The target is an HPt domain-containing protein from Chitinophaga, and the chain used here may be only one domain of it. HPt domains are small helical proteins that pass phosphoryl groups along bacterial signalling chains. The target's sequence was: MNQDPVFEFSEYFDNTFLLELYQNDIDYALDIFEITLSHYPTVLAELQVSVLENNWEEAILFAHRLKSGIRGLGFTQQANKLGHLHKLITIENAKDTPVINKLCHEIQFSLLSAIPIVRNEMNRMRLYLGMH

The starting design was a nanobody, a single antibody domain that usually meets its target through three loops, CDR1, CDR2 and CDR3, carried on a more constant framework. Residues in both chains are numbered sequentially from the first one shown. The starting sequence was: QVQLVESGGGLVQPGGSLRLSCAASGSTVSILAAGWYRQAPGEQRESVASMNAKGKTKYADSVKGRFTISRDNAKNTVALQMNSLKPEDTAVYYCHAFVSADKFISFYWGQGTQVTVSS

Folding the sequences together gives this model.
Amino acid sequence: MNQDPVFEFSEYFDNTFLLELYQNDIDYALDIFEITLSHYPTVLAELQVSVLENNWEEAILFAHRLKSGIRGLGFTQQANKLGHLHKLITIENAKDTPVINKLCHEIQFSLLSAIPIVRNEMNRMRLYLGMH
Amino acid sequence: QVQLVESGGGLVQPGGSLRLSCAASGSTVSILAAGWYRQAPGEQRESVASMNAKGKTKYADSVKGRFTISRDNAKNTVALQMNSLKPEDTAVYYCHAFVSADKFISFYWGQGTQVTVSS
């Protein structure tokens, strides 16, 4: 039996991926969650503006960086949608702008709705760290 | 494109020392947080040492007092100083780092460097 209880990330997160990534180093996970939350809403807004203005060079940049950042939160489905958005702009040369705009809106709604979920998870991690 | 490259592995006798280095390559990137993991043949990968963005470190019980993780901001590297090495420290050592580029945080894994502790 393990001597220390294992922290379990809540159902909104890819718990298997996060456990493999952080291996119950919850101080480390909390630090990454804090830094990521402090930046990703701003980057998401920049992505949205870039897509609305058809600024595809910036949209590619922000989509790629946002995808990489939110994987550390265990938002695997949203990261995959950002990968799809990136391909629609690059490989498909942004030819279907309505599809790009719809997908961007779905990503924005999902990640903005996740902000309180991330904050709650950080509080759960803080509680865990205070008991151990 | 950012890459993490480990170096400093090799063959060393019991009681010896090695210093592993993990360098982040790329344009304007900086290492914010990092960790070292190791995997021996037939074993699962295990955390060895980590350093968060505030500089707080954590070590596996098996390496406390022998290993030290550090960050060199000037060289954009993270290092693992390994002293008093034992045969059971033999493994492939991997770094993993969260890096900042233009206020984005991204994480990467290195490809690993072999450490062998043997007479």
């Amino acid at each position: 039996m393990n001597q220390d209880p294992v922290f379990e990330f809540s159902e909104y997160f890819d718990n298997t991926f996060l456990l493999e990534l952080y291996q119950n180093d919850i101080d480390y996970a909390l630090d990454i969650f804090e830094i990521t939350l402090s930046h990703y809403p701003t980057v998401l807004a920049e992505l949205q503006v870039s897509v609305l203005e058809n600024n595809w060079e910036e949209a590619i940049l922000f989509a790629h960086r946002l995808k990489s950042g939110i994987r550390g939160l265990g938002f695997t489905q949203q990261a995959n949608k950002l990968g799809h958005l990136h391909k629609l702009i690059t490989i498909e040369n942004a030819k279907d702008t309505p599809v790009i705009n719809k997908l961007c809106h779905e990503i924005q709604f999902s990640l903005l709705s996740a902000i309180p979920i991330v904050r709650n998870e950080m509080n759960r991690m803080r509680l865990y760290l205070g008991m151990h | 494109q950012v890459q993490l490259v480990e170096s400093g592995g090799g063959l060393v006798q019991p009681g010896g020392s090695l210093r592993l280095s993990c360098a982040a390559s790329g344009s304007t990137v900086s290492i914010l947080a990092a960790g070292w993991y190791r995997q021996a043949p037939g074993e699962q990968r295990e955390s060895v040492a980590s350093m968060n963005a505030k500089g707080k470190t954590k070590y596996a019980d098996s390496v406390k007092g022998r290993f030290t993780i550090s960050r060199d901001n000037a060289k954009n590297t993270v290092a693992l100083q390994m002293n008093s090495l034992k045969p059971e420290d033999t493994a492939v050592y991997y770094c993993h780092a969260f890096v900042s580029a233009d206020k984005f945080i991204s994480f990467y894994w290195g490809q690993g460097t072999q450490v062998t502790v043997s007479s």

This design had no confidently modelled position on the target, so no contact could be assigned to it with any trust. From there, single substitutions were tried one after another, each on the best design so far, called the parent. Structures and outcomes alike were inferred from how a structure prediction model judged the interface; nothing was measured, and whether any of these nanobodies really binds is unknown.

The first mutant carried K56R, in CDR2. Lysine and arginine are both long and positively charged, but arginine spreads its charge over a broader, flatter group. What K56 touched could not be said, because the starting pose was unreliable. Against the parent, the K56R mutant was predicted to win on affinity, by a plain margin, and it became the new parent. R56 now formed a salt bridge with the target's D27, on a helix. Opposite charges attract, which probably helped, though without a trusted earlier pose the gain cannot be traced to that contact alone.

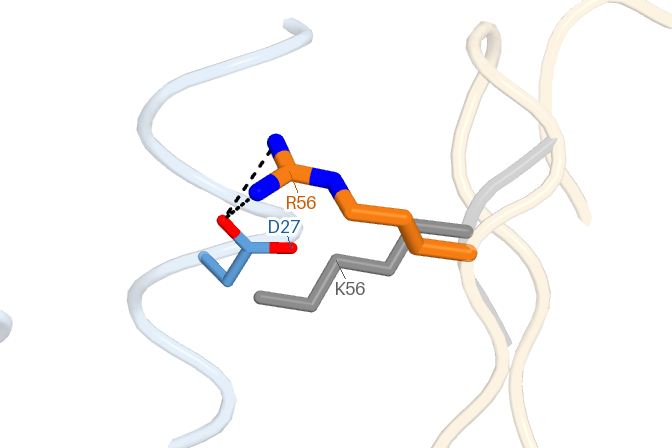
K56R in CDR2, with the old side chain in gray, the new one in orange and target residue D27 in blue. Throughout, dashed lines are the polar contacts of just the one model drawn; the description keeps to bonds found in a majority of the models.

The next substitution, R56D, fell at the same position. It replaced the arginine that bridged to the target's D27 with a short, negatively charged aspartate. Applied to the parent, R56D was predicted to disfavor binding strongly, so the parent stayed as it was. The mutant had no dependable pose, so its contacts cannot be read. The likely reason is charge: an acid here would face an acid on the target.

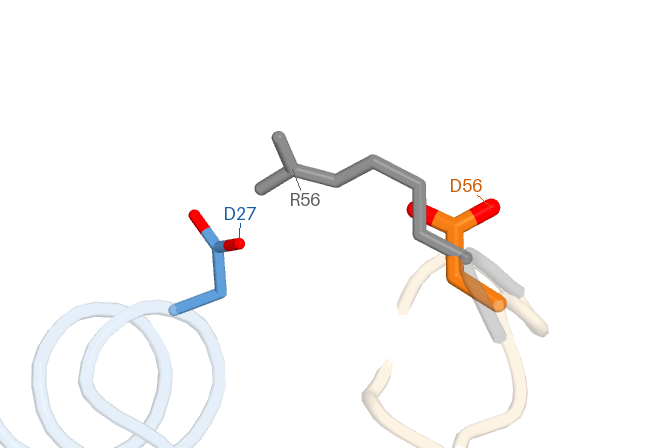
R56D in CDR2, shown with target residue D27.

Consider F98I, in CDR3. F98 was an aromatic side chain lying against the target's Y22, Y28 and I32, and isoleucine is also greasy but smaller and not aromatic. Relative to the parent, the predicted affinity of this mutant for the target was lowered, and the parent was kept. The model no longer placed the nanobody with confidence. Isoleucine probably covered this largely aromatic patch less well than the flat phenylalanine ring.

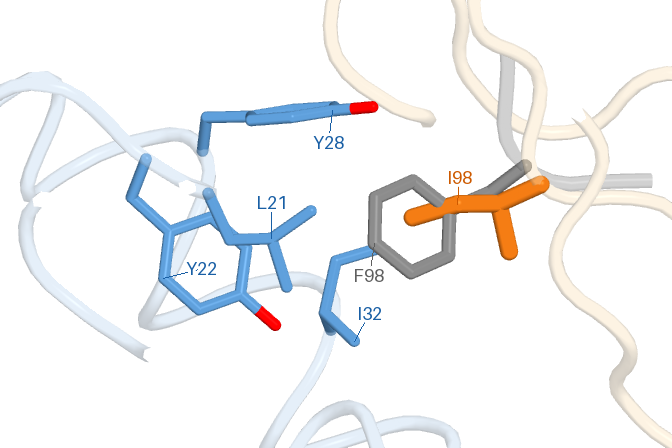
F98I in CDR3, shown with target residues L21, Y22, Y28 and I32.

H96, also in CDR3, made only glancing contact with the target's L21 and Y28. H96F exchanged this polar ring for a larger, purely hydrophobic one. H96F was predicted to be unfavorable for binding, and the parent went forward unchanged. Again there was no trustworthy pose, so the contacts do not explain the loss.

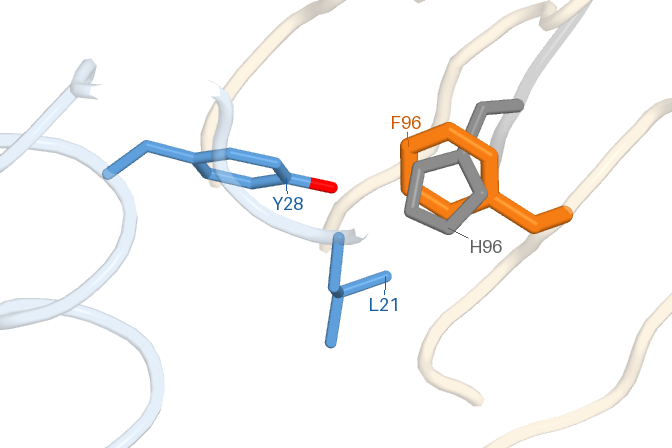
H96F in CDR3, shown with target residues L21 and Y28.

A53S returned to CDR2. A53 already gave a hydrogen bond from its backbone to the target's D31, while its small methyl side chain had no polar group to offer. Serine is nearly as small but carries a hydroxyl. On the matter of A53S, predicted binding improved greatly, and S53 was carried into the new parent. The backbone bond to D31 remained and the serine side chain added a second hydrogen bond to the same residue. Elsewhere, the backbone of A34 in CDR1 now bonded to the target's Y28. A small polar group facing an acid is a plausible source of the gain.

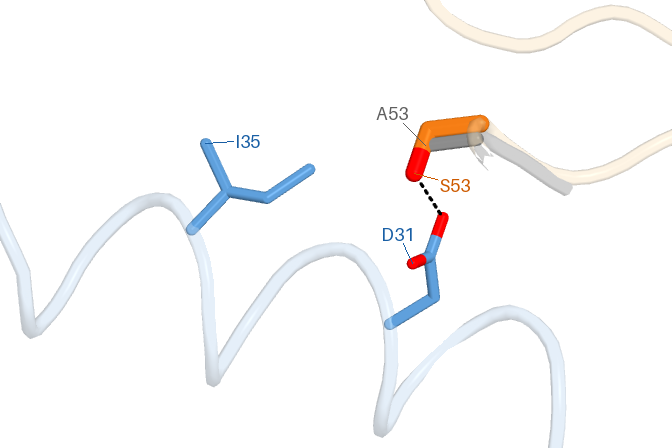
A53S in CDR2, shown with target residues D31 and I35.

F98M tested CDR3 position 98 with a long, flexible, non-aromatic side chain. In this parent, F98 rested on the target's L21, Y22, Y28 and I32. The F98M mutant was predicted to bind the target far worse, and the parent was retained. M98 reached only I32 and I35. Y37, R45 and S47 of the framework gained hydrogen bonds to L21 or Q23, but A33 and A34 lost their contacts with Y28. Losing the aromatic ring's broad contact probably outweighed the new bonds.

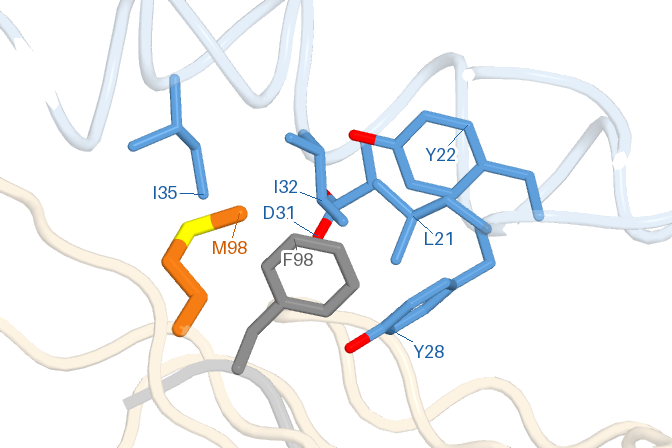
F98M in CDR3, shown with target residues L21, Y22, Y28, D31, I32 and I35.

S53D then replaced the CDR2 serine, which held the target's D31 through both backbone and side chain, with a negatively charged residue. Against the parent, the S53D mutant was predicted to lose heavily on affinity, and S53 stayed. D53 kept no steady contact with the target. Its neighbors shifted too: N52 exchanged its bond to D27 for one to D31, R56 bridged to D31, and K54 lost its salt bridge with E34. Repulsion between D53 and the target's acids is the likely cause.

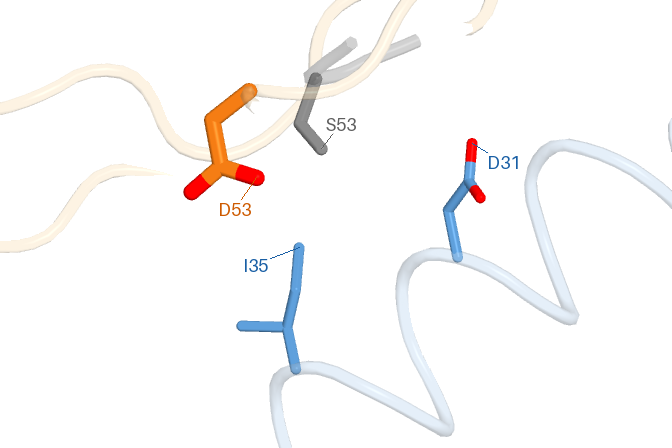
S53D in CDR2, shown with target residues D31 and I35.

F104Y, in CDR3, added a single hydroxyl to an aromatic ring that lay against the target's R65. Applied to the parent, F104Y was predicted to favor binding, by a plain margin, and it was carried forward. Y104 still lay on R65 and now also touched S68, while the backbone of S47 gained a hydrogen bond to Q23. Tyrosine's partly polar ring probably suits this mix of charged and polar neighbors better than phenylalanine did.

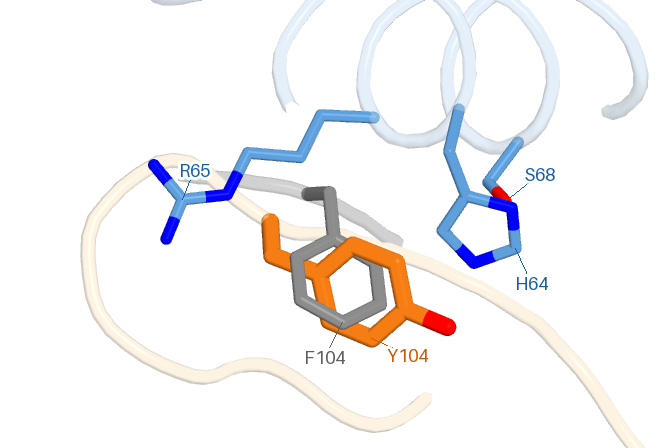
F104Y in CDR3, shown with target residues H64, R65 and S68.

Consider K58N, near the end of CDR2, where K58 only grazed the target's N24 and D25. The substitution gave up a long positive side chain for a short, neutral, polar one. Relative to the parent, predicted affinity was neither raised nor lowered to any clear degree, and K58 was kept. N58 lay against D25 and formed a hydrogen bond with it. That gain may have been offset by the loss of a positive charge near an acid.

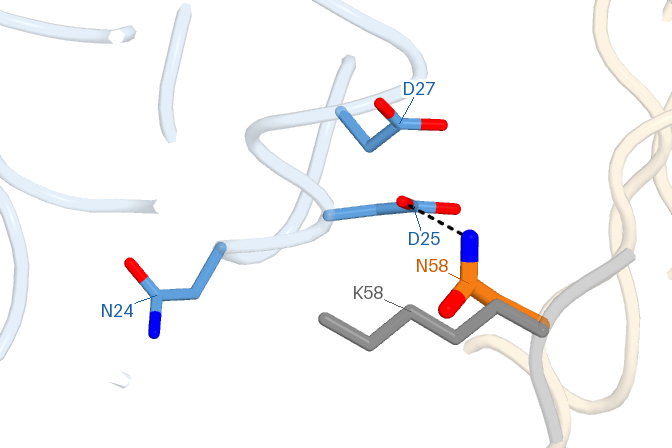
K58N in CDR2, shown with target residues N24, D25 and D27.

F98M was then tried again, this time in a parent that carried Y104. F98 still covered the target's L21, Y22, Y28 and I32. F98M was predicted to be highly unfavorable for binding, and F98 stayed in the parent. As before, M98 met only I32 and I35. Nearby, F107 moved from L21 and R71 onto I32, and A34 lost its bond to Y28. Methionine's lack of an aromatic ring remains the simplest explanation.

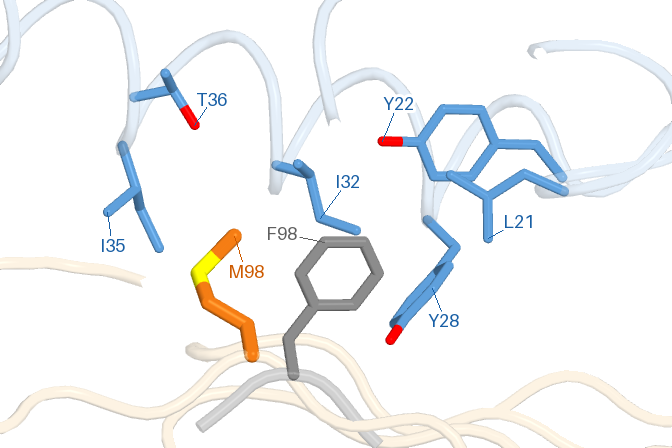
F98M in the parent carrying Y104, shown with target residues L21, Y22, Y28, I32, I35 and T36.

N52T changed another CDR2 residue. N52 formed a hydrogen bond with the target's D27 and lay against D31; threonine is also polar, but has a shorter polar reach and an added methyl. On the matter of N52T, predicted binding suffered badly, and N52 was kept. T52 touched both acids but bonded to neither. The bond from A34 to Y28 and the salt bridge from K103 to E46 also disappeared. Loss of the asparagine's hydrogen bond probably contributed.

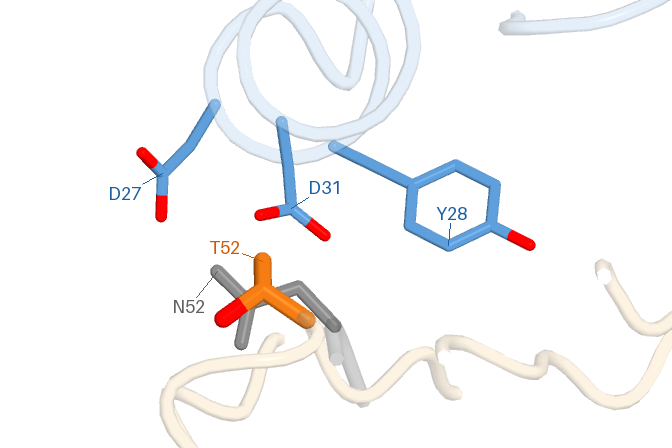
N52T in CDR2, shown with target residues D27, Y28 and D31.

S50I, at the start of CDR2, replaced a small polar residue with a bulkier hydrophobic one. S50 had a hydrogen bond to the target's D25 and lay against Y28. The S50I mutant was predicted to bind the target worse, and the parent did not change. I50 touched the same two residues, but without the hydrogen bond, even as H96 gained one to Y28. An oily side chain beside charged D25 is probably a poor match.

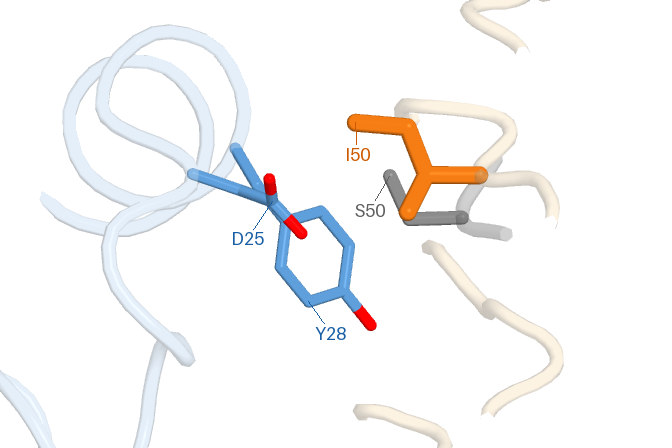
S50I in CDR2, shown with target residues D25 and Y28.

K103Q took the charge from a CDR3 lysine that formed a salt bridge with the target's E46. Glutamine is still polar, but neutral. Against the parent, the K103Q mutant was predicted to tie on affinity, and K103 was retained. Q103 merely brushed H39, T42 and V43. The salt bridge was lost at no clear cost, which suggests that it contributed little here.

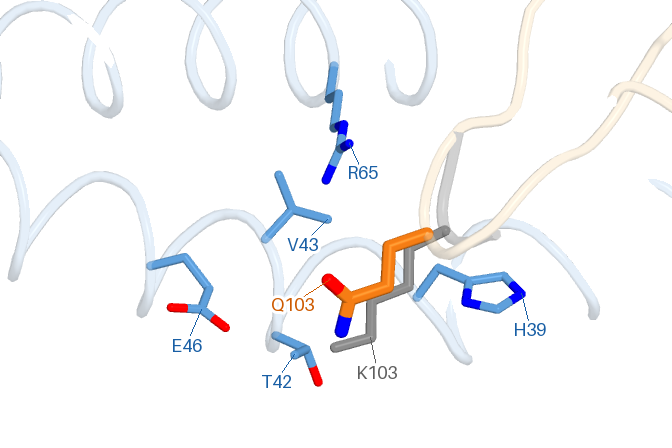
K103Q in CDR3, shown with target residues H39, T42, V43, E46 and R65.

S53H put a larger, ring-shaped polar side chain where S53 bonded to the target's D31 through backbone and side chain. Applied to the parent, S53H was predicted to disfavor binding strongly, so serine stayed. H53 kept both hydrogen bonds and added contact with D31 and I35. However, S47 lost its bond to Q23 and S50 its contact with Y28. The direct contacts do not explain the drop; histidine's bulk may have disturbed the surrounding fit.

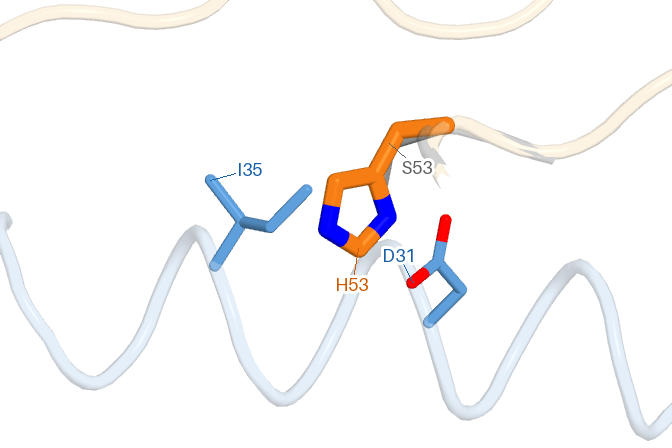
S53H in CDR2, shown with target residues D31 and I35.

Consider I105F, in CDR3. I105 lightly touched the target's I35, T36, S68 and G69, and phenylalanine offered a larger hydrophobic surface. Relative to the parent, predicted affinity was lowered, and I105 was kept. F105 lay more firmly on T36, H39 and G69, yet F98 lost Y22 and Y28 while F107 lost R71. The larger ring probably gained its own contacts at its neighbors' expense.

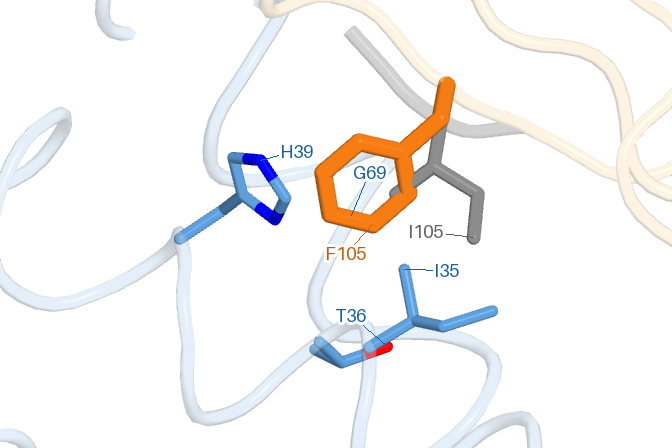
I105F in CDR3, shown with target residues I35, T36, H39 and G69.

S53N kept position 53 polar and uncharged, but made it larger than the serine that bonded twice to the target's D31. S53N was predicted to be highly unfavorable for binding, and S53 remained. N53 kept the backbone bond but not the one from the side chain, and lay against I35 instead. S50 also lost contact with Y28. The missing side-chain bond and the extra size are both plausible causes.

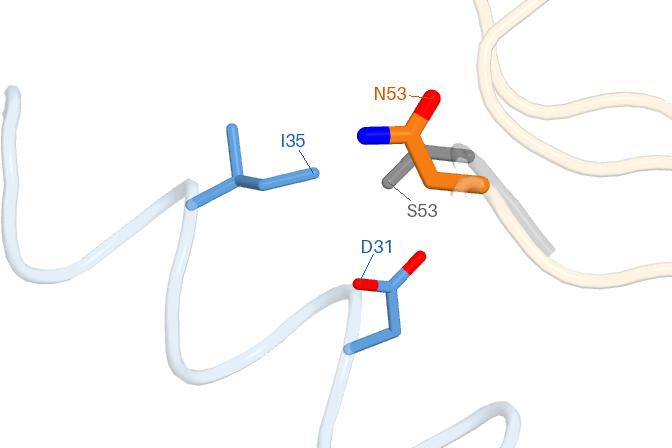
S53N in CDR2, shown with target residues D31 and I35.

L32H moved to CDR1, replacing a greasy leucine that lay against the target's I35 with a more polar ring. On the matter of L32H, predicted binding suffered severely, and L32 was kept. H32 hardly met I35. F98 shifted from Y22 toward G72, and A34 lost its bond to Y28. Histidine is probably too polar to replace leucine against isoleucine.

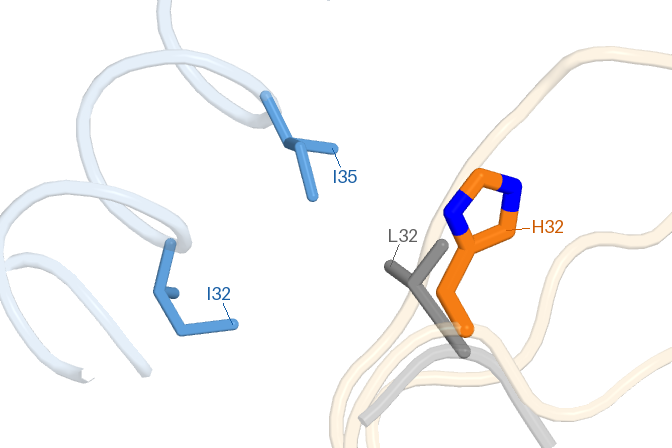
L32H in CDR1, shown with target residues I32 and I35.

S50D placed a negative charge where S50 bonded to the target's D25 and touched Y28. The S50D mutant was predicted to bind the target about as well as the parent, which was left unchanged. D50 still lay against Y28, but now sat near D25 with the same charge. Y37 gained a hydrogen bond to the backbone of L21, and S47 touched Q23. These new contacts may have compensated for the repulsion.

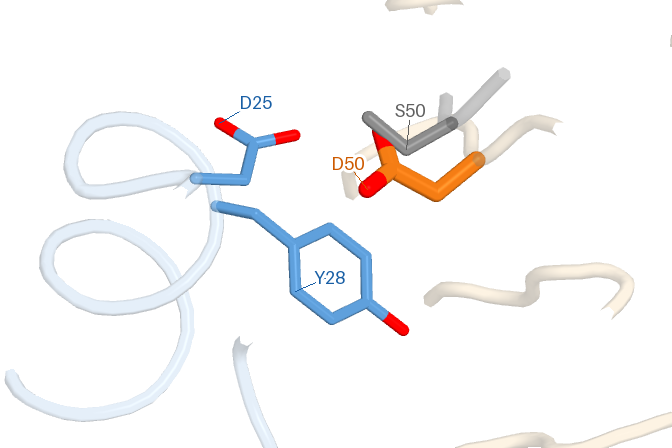
S50D in CDR2, shown with target residues D25 and Y28.

The best design overall was therefore the parent left standing, which combined K56R, A53S and F104Y. It was predicted to be far better than the starting design, with a confidently modelled interface. Its sequence was: QVQLVESGGGLVQPGGSLRLSCAASGSTVSILAAGWYRQAPGEQRESVASMNSKGRTKYADSVKGRFTISRDNAKNTVALQMNSLKPEDTAVYYCHAFVSADKYISFYWGQGTQVTVSS

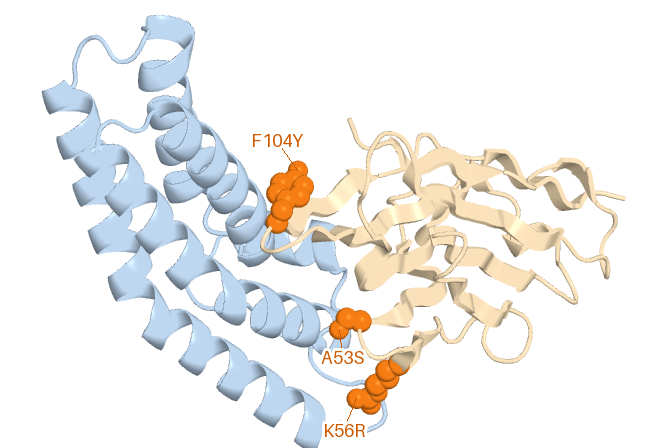
The whole final complex, with the target in pale blue, the binder in pale orange and the side chains that differ from the start as orange spheres.

Taken together, the predictions favored a binder that answered the target's acidic helix with positive and hydrogen-bonding groups from CDR2, and its greasy patch with an aromatic residue from CDR3. At position 56, arginine suited D27 and aspartate did not. At 53, the predictions favored a side chain both small and able to hydrogen bond: serine outdid alanine, aspartate, histidine and asparagine. At 52, asparagine's bond to D27 looked worth keeping. K54, never varied, bridged to D31 and E34 in the final model.

Position 98 called for phenylalanine against L21, Y22, Y28 and I32; neither isoleucine nor methionine replaced it. Position 32 favored greasy leucine over histidine against I35, and position 104 favored tyrosine over phenylalanine beside R65 and S68. Extra hydrophobic bulk was not a reliable gain, since phenylalanine at 96 or 105 and isoleucine at 50 were all predicted to do worse.

Some positions were more forgiving. Asparagine at 58, glutamine at 103 and aspartate at 50 changed little, so a visible contact is not always a valuable one. The S50D result also limits the charge rule: new acids are best avoided at 53 and 56, but not necessarily everywhere near the target's acids. The three accepted substitutions were each favored in the parent where they were tried, but their separate shares in the final design remain uncertain, because K56R began from an unreliable pose and the later two were never tested without it.